# Antibody Fv variants against Devosia riboflavina riboflavin kinase

The antibody covers a chemically mixed surface of riboflavin kinase from Devosia riboflavina. Its heavy chain (HC) lies across a short basic helix, neighbouring strands and an exposed loop. Its light chain (LC) meets another helix, where leucine and threonine sit among acidic residues.

Target sequence: MGIRLSGCVIHGDKRGRKLGFPTANLSIAPGVELPPDGVYSCIVWLPGQTTHHGATASVGNNPTFDDVKERRVEIYIHDFDGTLYGHELNICLLTRLRDMRRFSGLDDLTGQTERDVAQSRAMLAHHALTGLLP

Starting Fv: VH: QVQLVQSGAEVKKPGASVKVSCKASGYTFTQYVMNWMRQAPGQGLEWMGWINPDWSKTKYADKFQGRVTFTLDTSISTAYMELSRLRSDDTAVYYCAREGDYPMYFDYWGQGTLVTVSS VL: DVVMTQSPLSLPVTLGQPASISCRSSQSLLHRKGKTYLHWYLQKPGQSPQLLIYLGSNRASGVPDRFSGSGSGTDFTLKISRVEAEDVGVYYCMQALYWPYTFGQGTKLEIK

The predicted pose of the binder on its target:
């Protein structure tokens, strides 16, 4: 079921937390094949846990930003307000919600993020995910 | 206490490049976005862009796209701004400024670096 | 780009008197989460800018309570209830809701 990835959380972005969407950035091992770029509904297991959290992930480069990119996976864990820096996460990407797109500023970005999270929660409510292990 | 200390004044010829440094202290460098502004003599402030330590994500104002590069050296808590293909209207004081605890305002500024571009 | 328009551009004031600076944006600065992305900076003579007011009305650390910010949407006001000599400088409003961030032209406050 879905695409399994794991990675170490590198620095979290304070902007996301202040705007209500704290994200974890995952460093994915070289040679791991990533799925097509996009925004995904997913589940995540925190370190040492066998129960999962719902999440929303972006895979690939955000075309809004001007930097040169290595492979990126950014995760917003639903209903979670903890510190993950330096920890390894296991995730399962389930449903691709949309392509990556450019944003004109904060209002555009956060509006789209709210819609993505709402869609991710709806998709997760339809899945029989009880008992899945990392 | 938060402090941003910039490199010294520079005199450049048209067509050259300049790299301004901004050394941060008094906070966790990797948790805050760094912004760059400039101010031409007798003029107002102009935003040039930002760099986020999170994957060194950058956003440049369109006016500077293709001529400006922001970088970080997190081992020495230092941000850099490099501007290439300089022209006389790039003469300005260049500022680094830390984005505050709530995003998108600049709570601490460097002292400024005068870059003069003249033949 | 969002245009920020300040008025007046030059503001001579007698010490001890109130001062008021207007800032208008070409677009609303109210974020969908209720925050207003309008900030005020003061650049004293020969100094770098310093944050004065953030998110429309919040005073930055160390800023005296004679400074206040108000307004919403597109119209904003910075007030100084009693001008002191140390308040001399150029005041800038800035919007941070849209990229690129943009500043007003500046208002130069001087003592008559």
């Amino acid at each position: 079921m879905g695409i399994r990835l794991s990675g170490c959380v590198i620095h979290g972005d304070k902007r996301g937390r202040k705007l209500g969407f704290p994200t974890a950035n995952l460093s994915i091992a070289p040679g791991v094949e990533l799925p097509p770029d996009g925004v995904y509904s997913c589940i995540v297991w925190l370190p040492g846990q066998t129960t999962h959290h719902g999440a929303t992930a972006s895979v690939g480069n955000n075309p809004t930003f001007d930097d040169v990119k290595e492979r990126r996976v950014e995760i917003y864990i639903h209903d979670f307000d903890g510190t993950l820096y330096g920890h390894e996460l296991n995730i399962c990407l389930l449903t691709r919600l949309r392509d990556m797109r450019r944003f004109s500023g904060l209002d555009d970005l956060t509006g789209q993020t709210e819609r993505d999270v709402a869609q991710s929660r709806a998709m997760l409510a339809h899945h029989a995910l009880t008992g899945l292990l990392p | 206490q938060v402090q941003l200390v910039q490199s010294g004044a520079e005199v450049k010829k048209p067509g050259a490049s300049v790299k301004v440094s901004c050394k941060a202290s008094g906070y966790t460098f990797t948790q805050y976005v760094m912004n760059w502004m400039r101010q031409a003599p007798g003029q107002g402030l102009e935003w040039m862009g930002w760099i986020n330590p999170d994957w060194s994500k950058t956003k440049y104002a369109d006016k500077f796209q293709g001529r400006v590069t922001f970088t970080l050296d997190t081992s020495i808590s230092t941000a850099y701004m490099e501007l290439s293909r300089l022209r006389s209207d790039d003469t300005a004081v260049y500022y680094c400024a830390r984005e505050g605890d709530y995003p998108m305002y600049f709570d601490y500024w460097g002292q400024g670096t005068l870059v003069t571009v003249s033949s | 780009d969002v245009v920020m328009t300040q008025s007046p551009l030059s503001l001579p004031v007698t010490l001890g008197q109130p001062a008021s600076i207007s800032c208008r944006s070409s677009q609303s600065l109210l974020h969908r989460k209720g925050k207003t992305y309008l900030h005020w900076y003061l650049q004293k003579p020969g100094q770098s800018p310093q944050l004065l007011i953030y998110l429309g009305s919040n005073r930055a650390s160390g800023v005296p309570d004679r400074f206040s910010g108000s307004g919403s949407g597109t119209d904003f006001t910075l007030k100084i209830s009693r001008v002191e000599a140390e308040d001399v400088g150029v005041y800038y409003c800035m919007q941070a809701l849209y990229w690129p961030y943009t500043f007003g032209q500046g208002t130069k406050l001087e003592i008559k």

All structures and binding effects here are inferred by computation, not observed in experiments. Numbering is sequential along each chain, and residues without an HC or LC label belong to the target. Each step mutates the parent sequence, meaning the best design so far, and is compared with it.

## Step 1: LC Lys33 to Trp

Changing LC Lys33 to Trp probably reduces predicted binding, so the parent sequence stays. This CDR-L1 lysine forms a salt bridge with Glu114. Tryptophan removes the charge and adds bulk, either of which could matter, but the variant is placed too uncertainly to show its contacts.

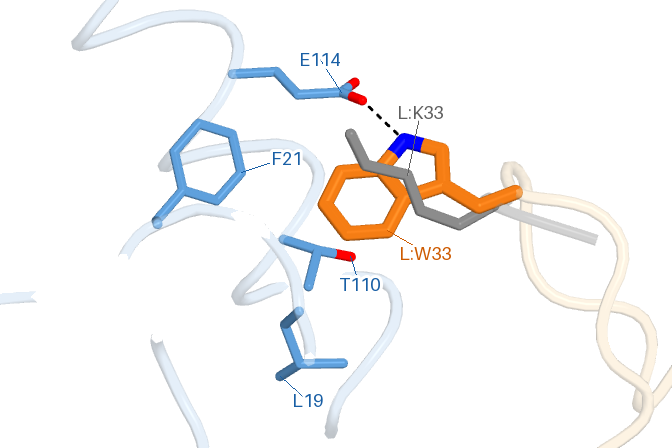
LC Lys33 to Trp, with the old side chain in gray, the new one in orange, and target Leu19, Phe21, Thr110 and Glu114 in blue. Throughout, dashed lines are the polar contacts of just the one model drawn; the discussion ignores those that don't recur across predictions.

## Step 2: HC Trp50 to Tyr and HC Asp54 to Tyr

With HC Trp50 to Tyr and HC Asp54 to Tyr, both in CDR-H2, the design ranks lower and is dropped. In the parent sequence, the tryptophan rests against Arg15 and Phe65, while the aspartate hydrogen-bonds to Asn25 close to the like charges of Asp13 and Glu74. Any relief from repulsion may be outweighed by poorer fit, though no reliable pose is available to test this.

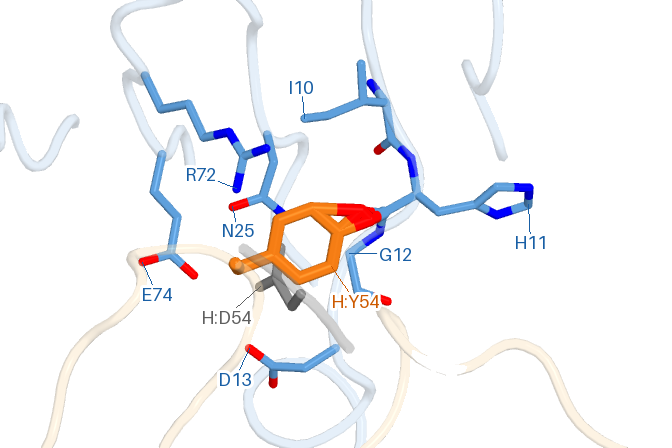
HC Asp54 to Tyr near target Asp13, Asn25, Arg72 and Glu74.

## Step 3: HC Val33 to Glu and LC Lys33 to Tyr

HC Val33 to Glu and LC Lys33 to Tyr make the modelled interaction stronger, and both enter the parent sequence. In CDR-H1, valine's nonpolar contact with Arg15 becomes a salt bridge, although the glutamate lies near Asp13. The tyrosine exchanges lysine's salt bridge with Glu114 for a hydrogen bond and lies against that residue and Thr110. HC Asp54 also loses its Asn25 bond and its proximity to acidic residues. Either mutation could account for the gain.

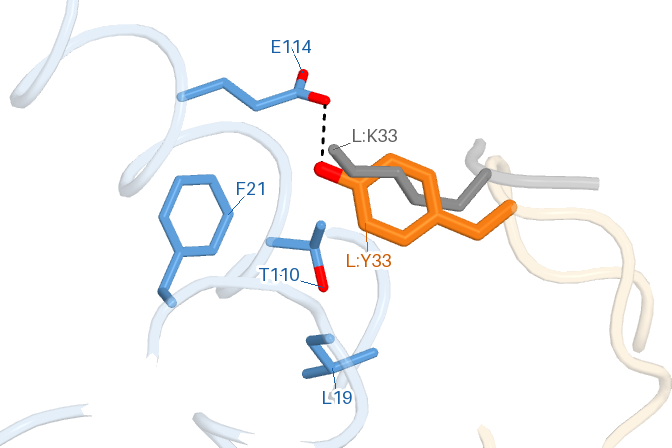
LC Lys33 to Tyr beside target Leu19, Thr110 and Glu114.

## Step 4: HC Glu33 to Val and LC Tyr37 to His

Combining HC Glu33 to Val with LC Tyr37 to His gives a far poorer predicted binder, and neither is kept. The reversion removes the charge that pairs with Arg15, while histidine replaces a larger ring that covers Leu106. Both losses plausibly hurt, but the new contacts cannot be modelled with confidence.

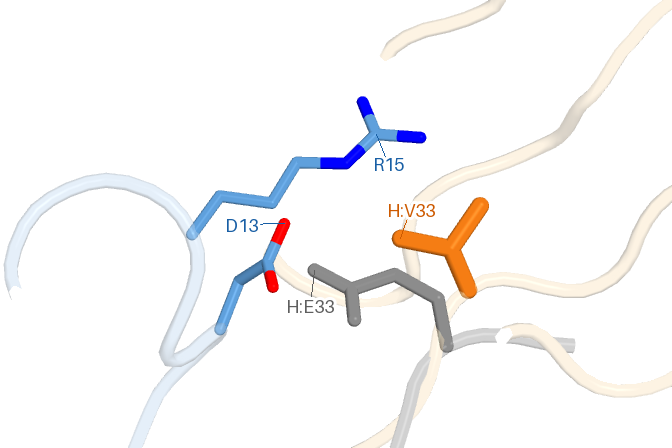
HC Glu33 to Val with target Asp13 and Arg15.

## Step 5: HC Trp55 to His and HC Met104 to Leu

Predicted binding is reduced by HC Trp55 to His with HC Met104 to Leu, leaving the parent sequence in place. The tryptophan lies against Asn25, Arg72 and Glu74, whereas histidine hydrogen-bonds to Asn25 and the backbone of His11 and Gly12. In CDR-H3, leucine keeps methionine's contact with Leu106 but misses Arg15. Salt bridges from HC Asp101 to Lys14 and LC Arg32 to Asp107 also disappear. The new hydrogen bonds apparently do not compensate.

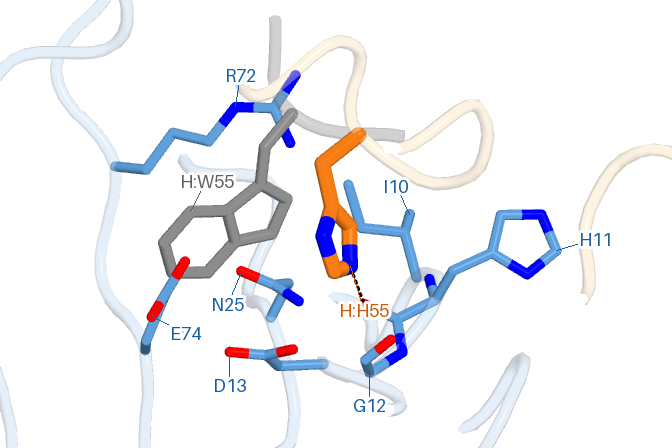
HC Trp55 to His among target His11, Gly12, Asn25 and Arg72.

## Step 6: HC Lys57 to Gly and HC Met104 to Gln

The variant carrying HC Lys57 to Gly and HC Met104 to Gln ranks higher and becomes the parent sequence. The CDR-H2 lysine only grazes Asn62, Arg72 and Glu74, and glycine makes no lasting contact. Glutamine touches Arg15 and Leu106, just as methionine does. These contacts do not explain the improvement.

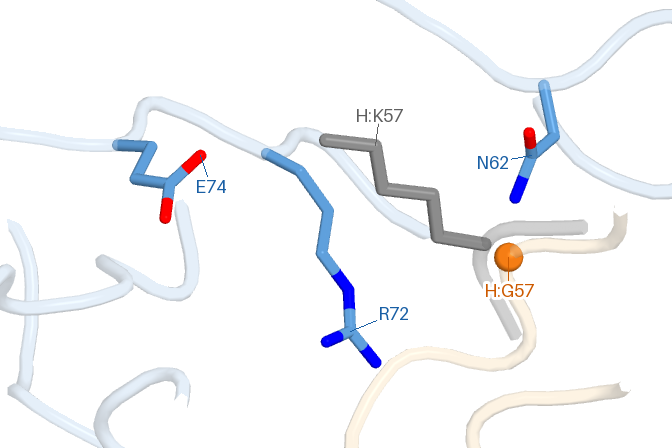
HC Lys57 to Gly near target Asn62, Arg72 and Glu74.

## Step 7: HC Lys59 to Trp and LC Tyr33 to Leu

After HC Lys59 to Trp and LC Tyr33 to Leu, the Fv is predicted to bind more weakly, and the pair is discarded. Tryptophan leans on Arg102, removing a like-charge pairing, but the salt bridge from HC Asp62 to that arginine is lost. Leucine retains tyrosine's contacts with Leu19 and Thr110 yet gives up Glu114, hydrogen bond included. Either polar loss may contribute.

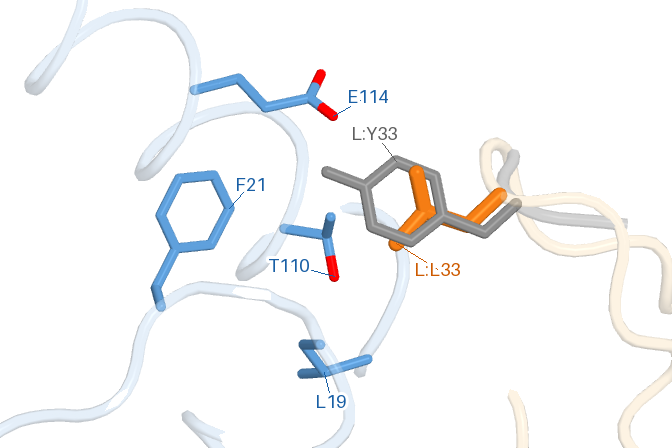
LC Tyr33 to Leu with target Leu19, Phe21, Thr110 and Glu114.

## Step 8: HC Gln104 to Arg

HC Gln104 to Arg makes the modelled interaction much weaker, so glutamine stays. No dependable pose emerges. Methionine, leucine and glutamine, all uncharged, each allow contact with Leu106 from this position. Arginine probably suffers from bringing a long, positive side chain between that hydrophobic residue and Arg15.

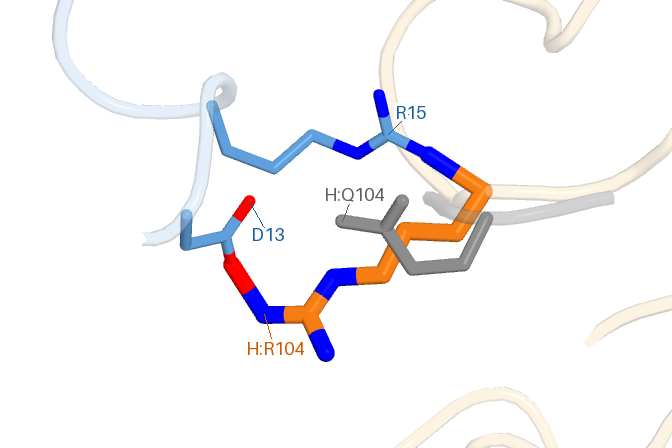
HC Gln104 to Arg near target Asp13 and Arg15, with the old binder superimposed on the new pose.

## Step 9: HC Gln31 to Asn and HC Trp55 to Asp

The pairing of HC Gln31 to Asn and HC Trp55 to Asp ranks far lower and is set aside. Asparagine gains hydrogen bonds to His11 and, through its backbone, Arg15, where glutamine only brushes His11 and Lys14. Aspartate still touches Arg72, but loses tryptophan's contact with Asn25 and puts negative charge beside Glu74. The Fv shifts, and the salt bridge from HC Glu33 to Arg15 breaks, suggesting that the cost spreads beyond the mutated sites.

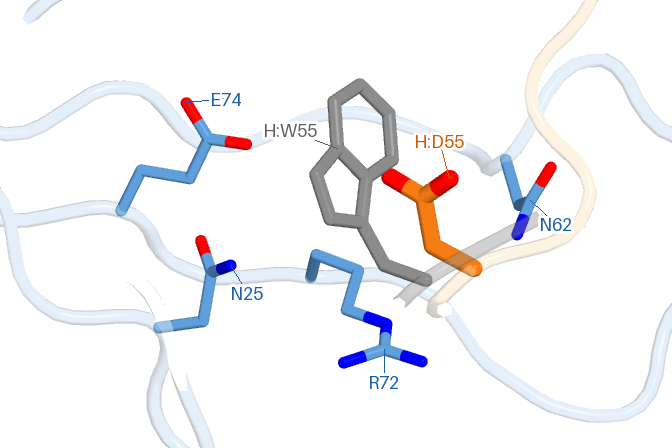
HC Trp55 to Asp among target Asn25, Asn62, Arg72 and Glu74.

## Step 10: HC Gln31 to Asp and HC Lys59 to Thr

With HC Gln31 to Asp and HC Lys59 to Thr, predicted binding is improved, and both are carried forward. The aspartate has only marginal contact with Lys14 in this model, though its charge suits the basic helix. Threonine removes the positive charge near Arg102 and hydrogen-bonds to the backbone of Thr64. The bridge from HC Asp62 to Arg102 is lost here too, so it appears dispensable.

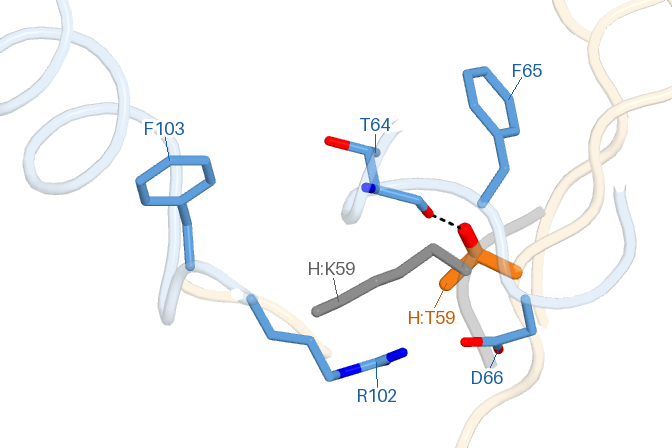
HC Lys59 to Thr beside target Thr64, Phe65 and Arg102.

## Step 11: HC Pro103 to Glu

Mutating HC Pro103 to Glu yields a better predicted binder and a new parent sequence. Proline sits against Arg15 and Lys18, whereas glutamate forms a salt bridge with Lys18. Neighbouring HC Tyr102 moves its contact from Lys18 to Lys14. This lone mutation supports the inference that the basic helix favors an acidic partner in CDR-H3.

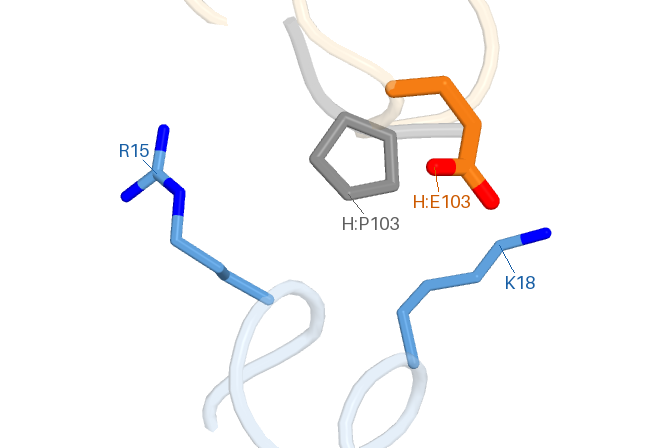
HC Pro103 to Glu with target Arg15 and Lys18.

## Step 12: LC Trp99 to Ser

LC Trp99 to Ser sharply reduces predicted binding and is rejected. The CDR-L3 tryptophan nestles against Phe103, Gly105, Leu106 and Leu109, with a main-chain hydrogen bond to Ser104. Serine is presumably too small and polar to cover this hydrophobic patch, although the variant's placement remains unresolved.

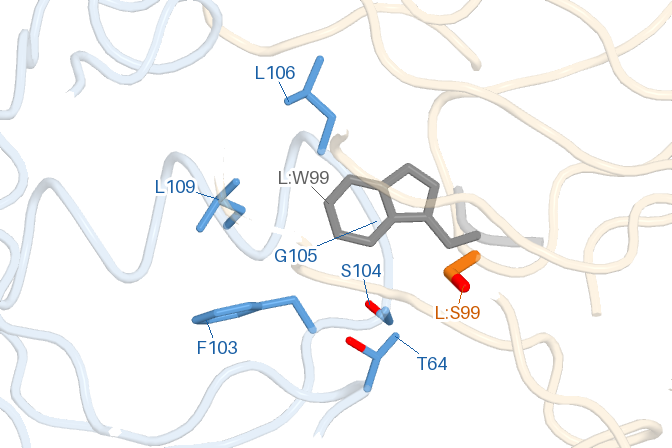
LC Trp99 to Ser among target Phe103, Ser104, Leu106 and Leu109.

## Step 13: LC Leu97 to Gln

The modelled interaction gets weaker with LC Leu97 to Gln, so leucine is retained. The main-chain hydrogen bond to Leu106 survives, but contact with Asp107 goes. Elsewhere, HC Ser56 gains contacts with Pro63 and Thr64, while HC Glu99 loses its salt bridge to Arg15. Leucine may therefore help to seat both chains.

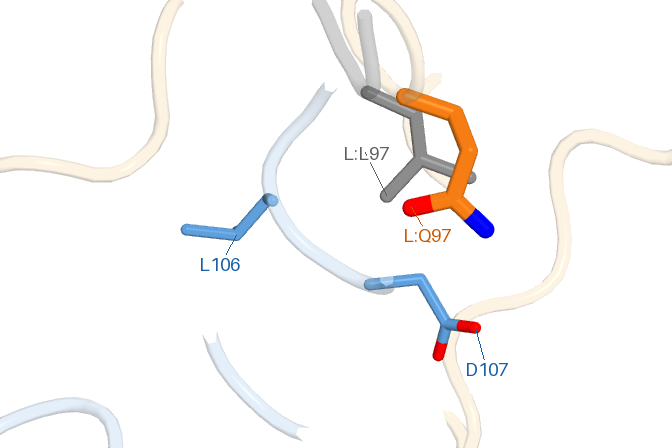
LC Leu97 to Gln beside target Leu106 and Asp107.

## Step 14: LC His31 to Leu and LC Arg32 to His

An Fv with LC His31 to Leu and LC Arg32 to His is predicted to bind far more weakly, and the parent sequence stands. Leucine still touches Leu106 and Asp107 but loses the hydrogen bond to Thr110. The new histidine offers a hydrogen bond to Glu114 in place of arginine's salt bridges to Asp107 and Glu114. The pose changes, and bonds from LC Tyr33 to Glu114 and HC Asp31 to Lys14 are lost. The polar network of CDR-L1 likely anchors this helix, though the mutations' shares cannot be separated.

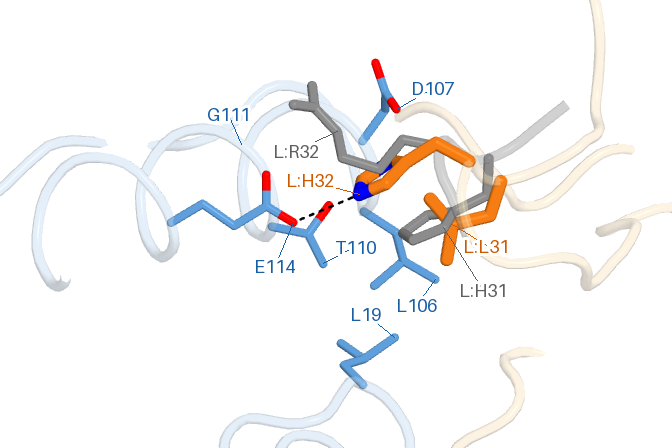
LC His31 to Leu and LC Arg32 to His facing target Leu106, Asp107, Thr110 and Glu114.

## The resulting design and what the target favors

The best design is the step 11 variant, which ranks far higher than the start. It carries HC Asp31, HC Glu33, HC Gly57, HC Thr59, HC Glu103, HC Gln104 and LC Tyr33.

Final Fv: VH: QVQLVQSGAEVKKPGASVKVSCKASGYTFTDYEMNWMRQAPGQGLEWMGWINPDWSGTTYADKFQGRVTFTLDTSISTAYMELSRLRSDDTAVYYCAREGDYEQYFDYWGQGTLVTVSS VL: DVVMTQSPLSLPVTLGQPASISCRSSQSLLHRYGKTYLHWYLQKPGQSPQLLIYLGSNRASGVPDRFSGSGSGTDFTLKISRVEAEDVGVYYCMQALYWPYTFGQGTKLEIK

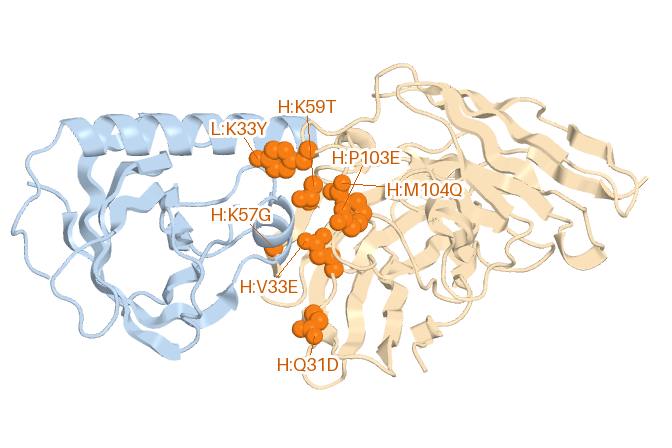
The whole final complex, with the target in pale blue, the binder in pale orange, and side chains that differ from the start as orange spheres.

The predictions favor acidic side chains opposite the basic helix. In the final model, HC Asp31 pairs with Lys14, HC Glu33 and HC Glu99 with Arg15, and HC Glu103 with Lys18, although only the last is tested alone. The helix bearing Asp107, Thr110 and Glu114 instead appears to prefer positive charge and hydrogen-bonding groups, supplied by LC His31, LC Arg32 and LC Tyr33.

Large nonpolar side chains are favored at LC Trp99 and LC Leu97, around Leu106. Paired mutations give more tentative support to HC Trp55 against Asn25 and Arg72, and to a small, neutral hydrogen-bond partner at HC Thr59. The predictions argue against arginine at HC position 104, shrinking the interface tryptophans, and stripping polar contacts from CDR-L1. New hydrogen bonds also look like a poor trade when they come at the cost of salt bridges to the basic helix.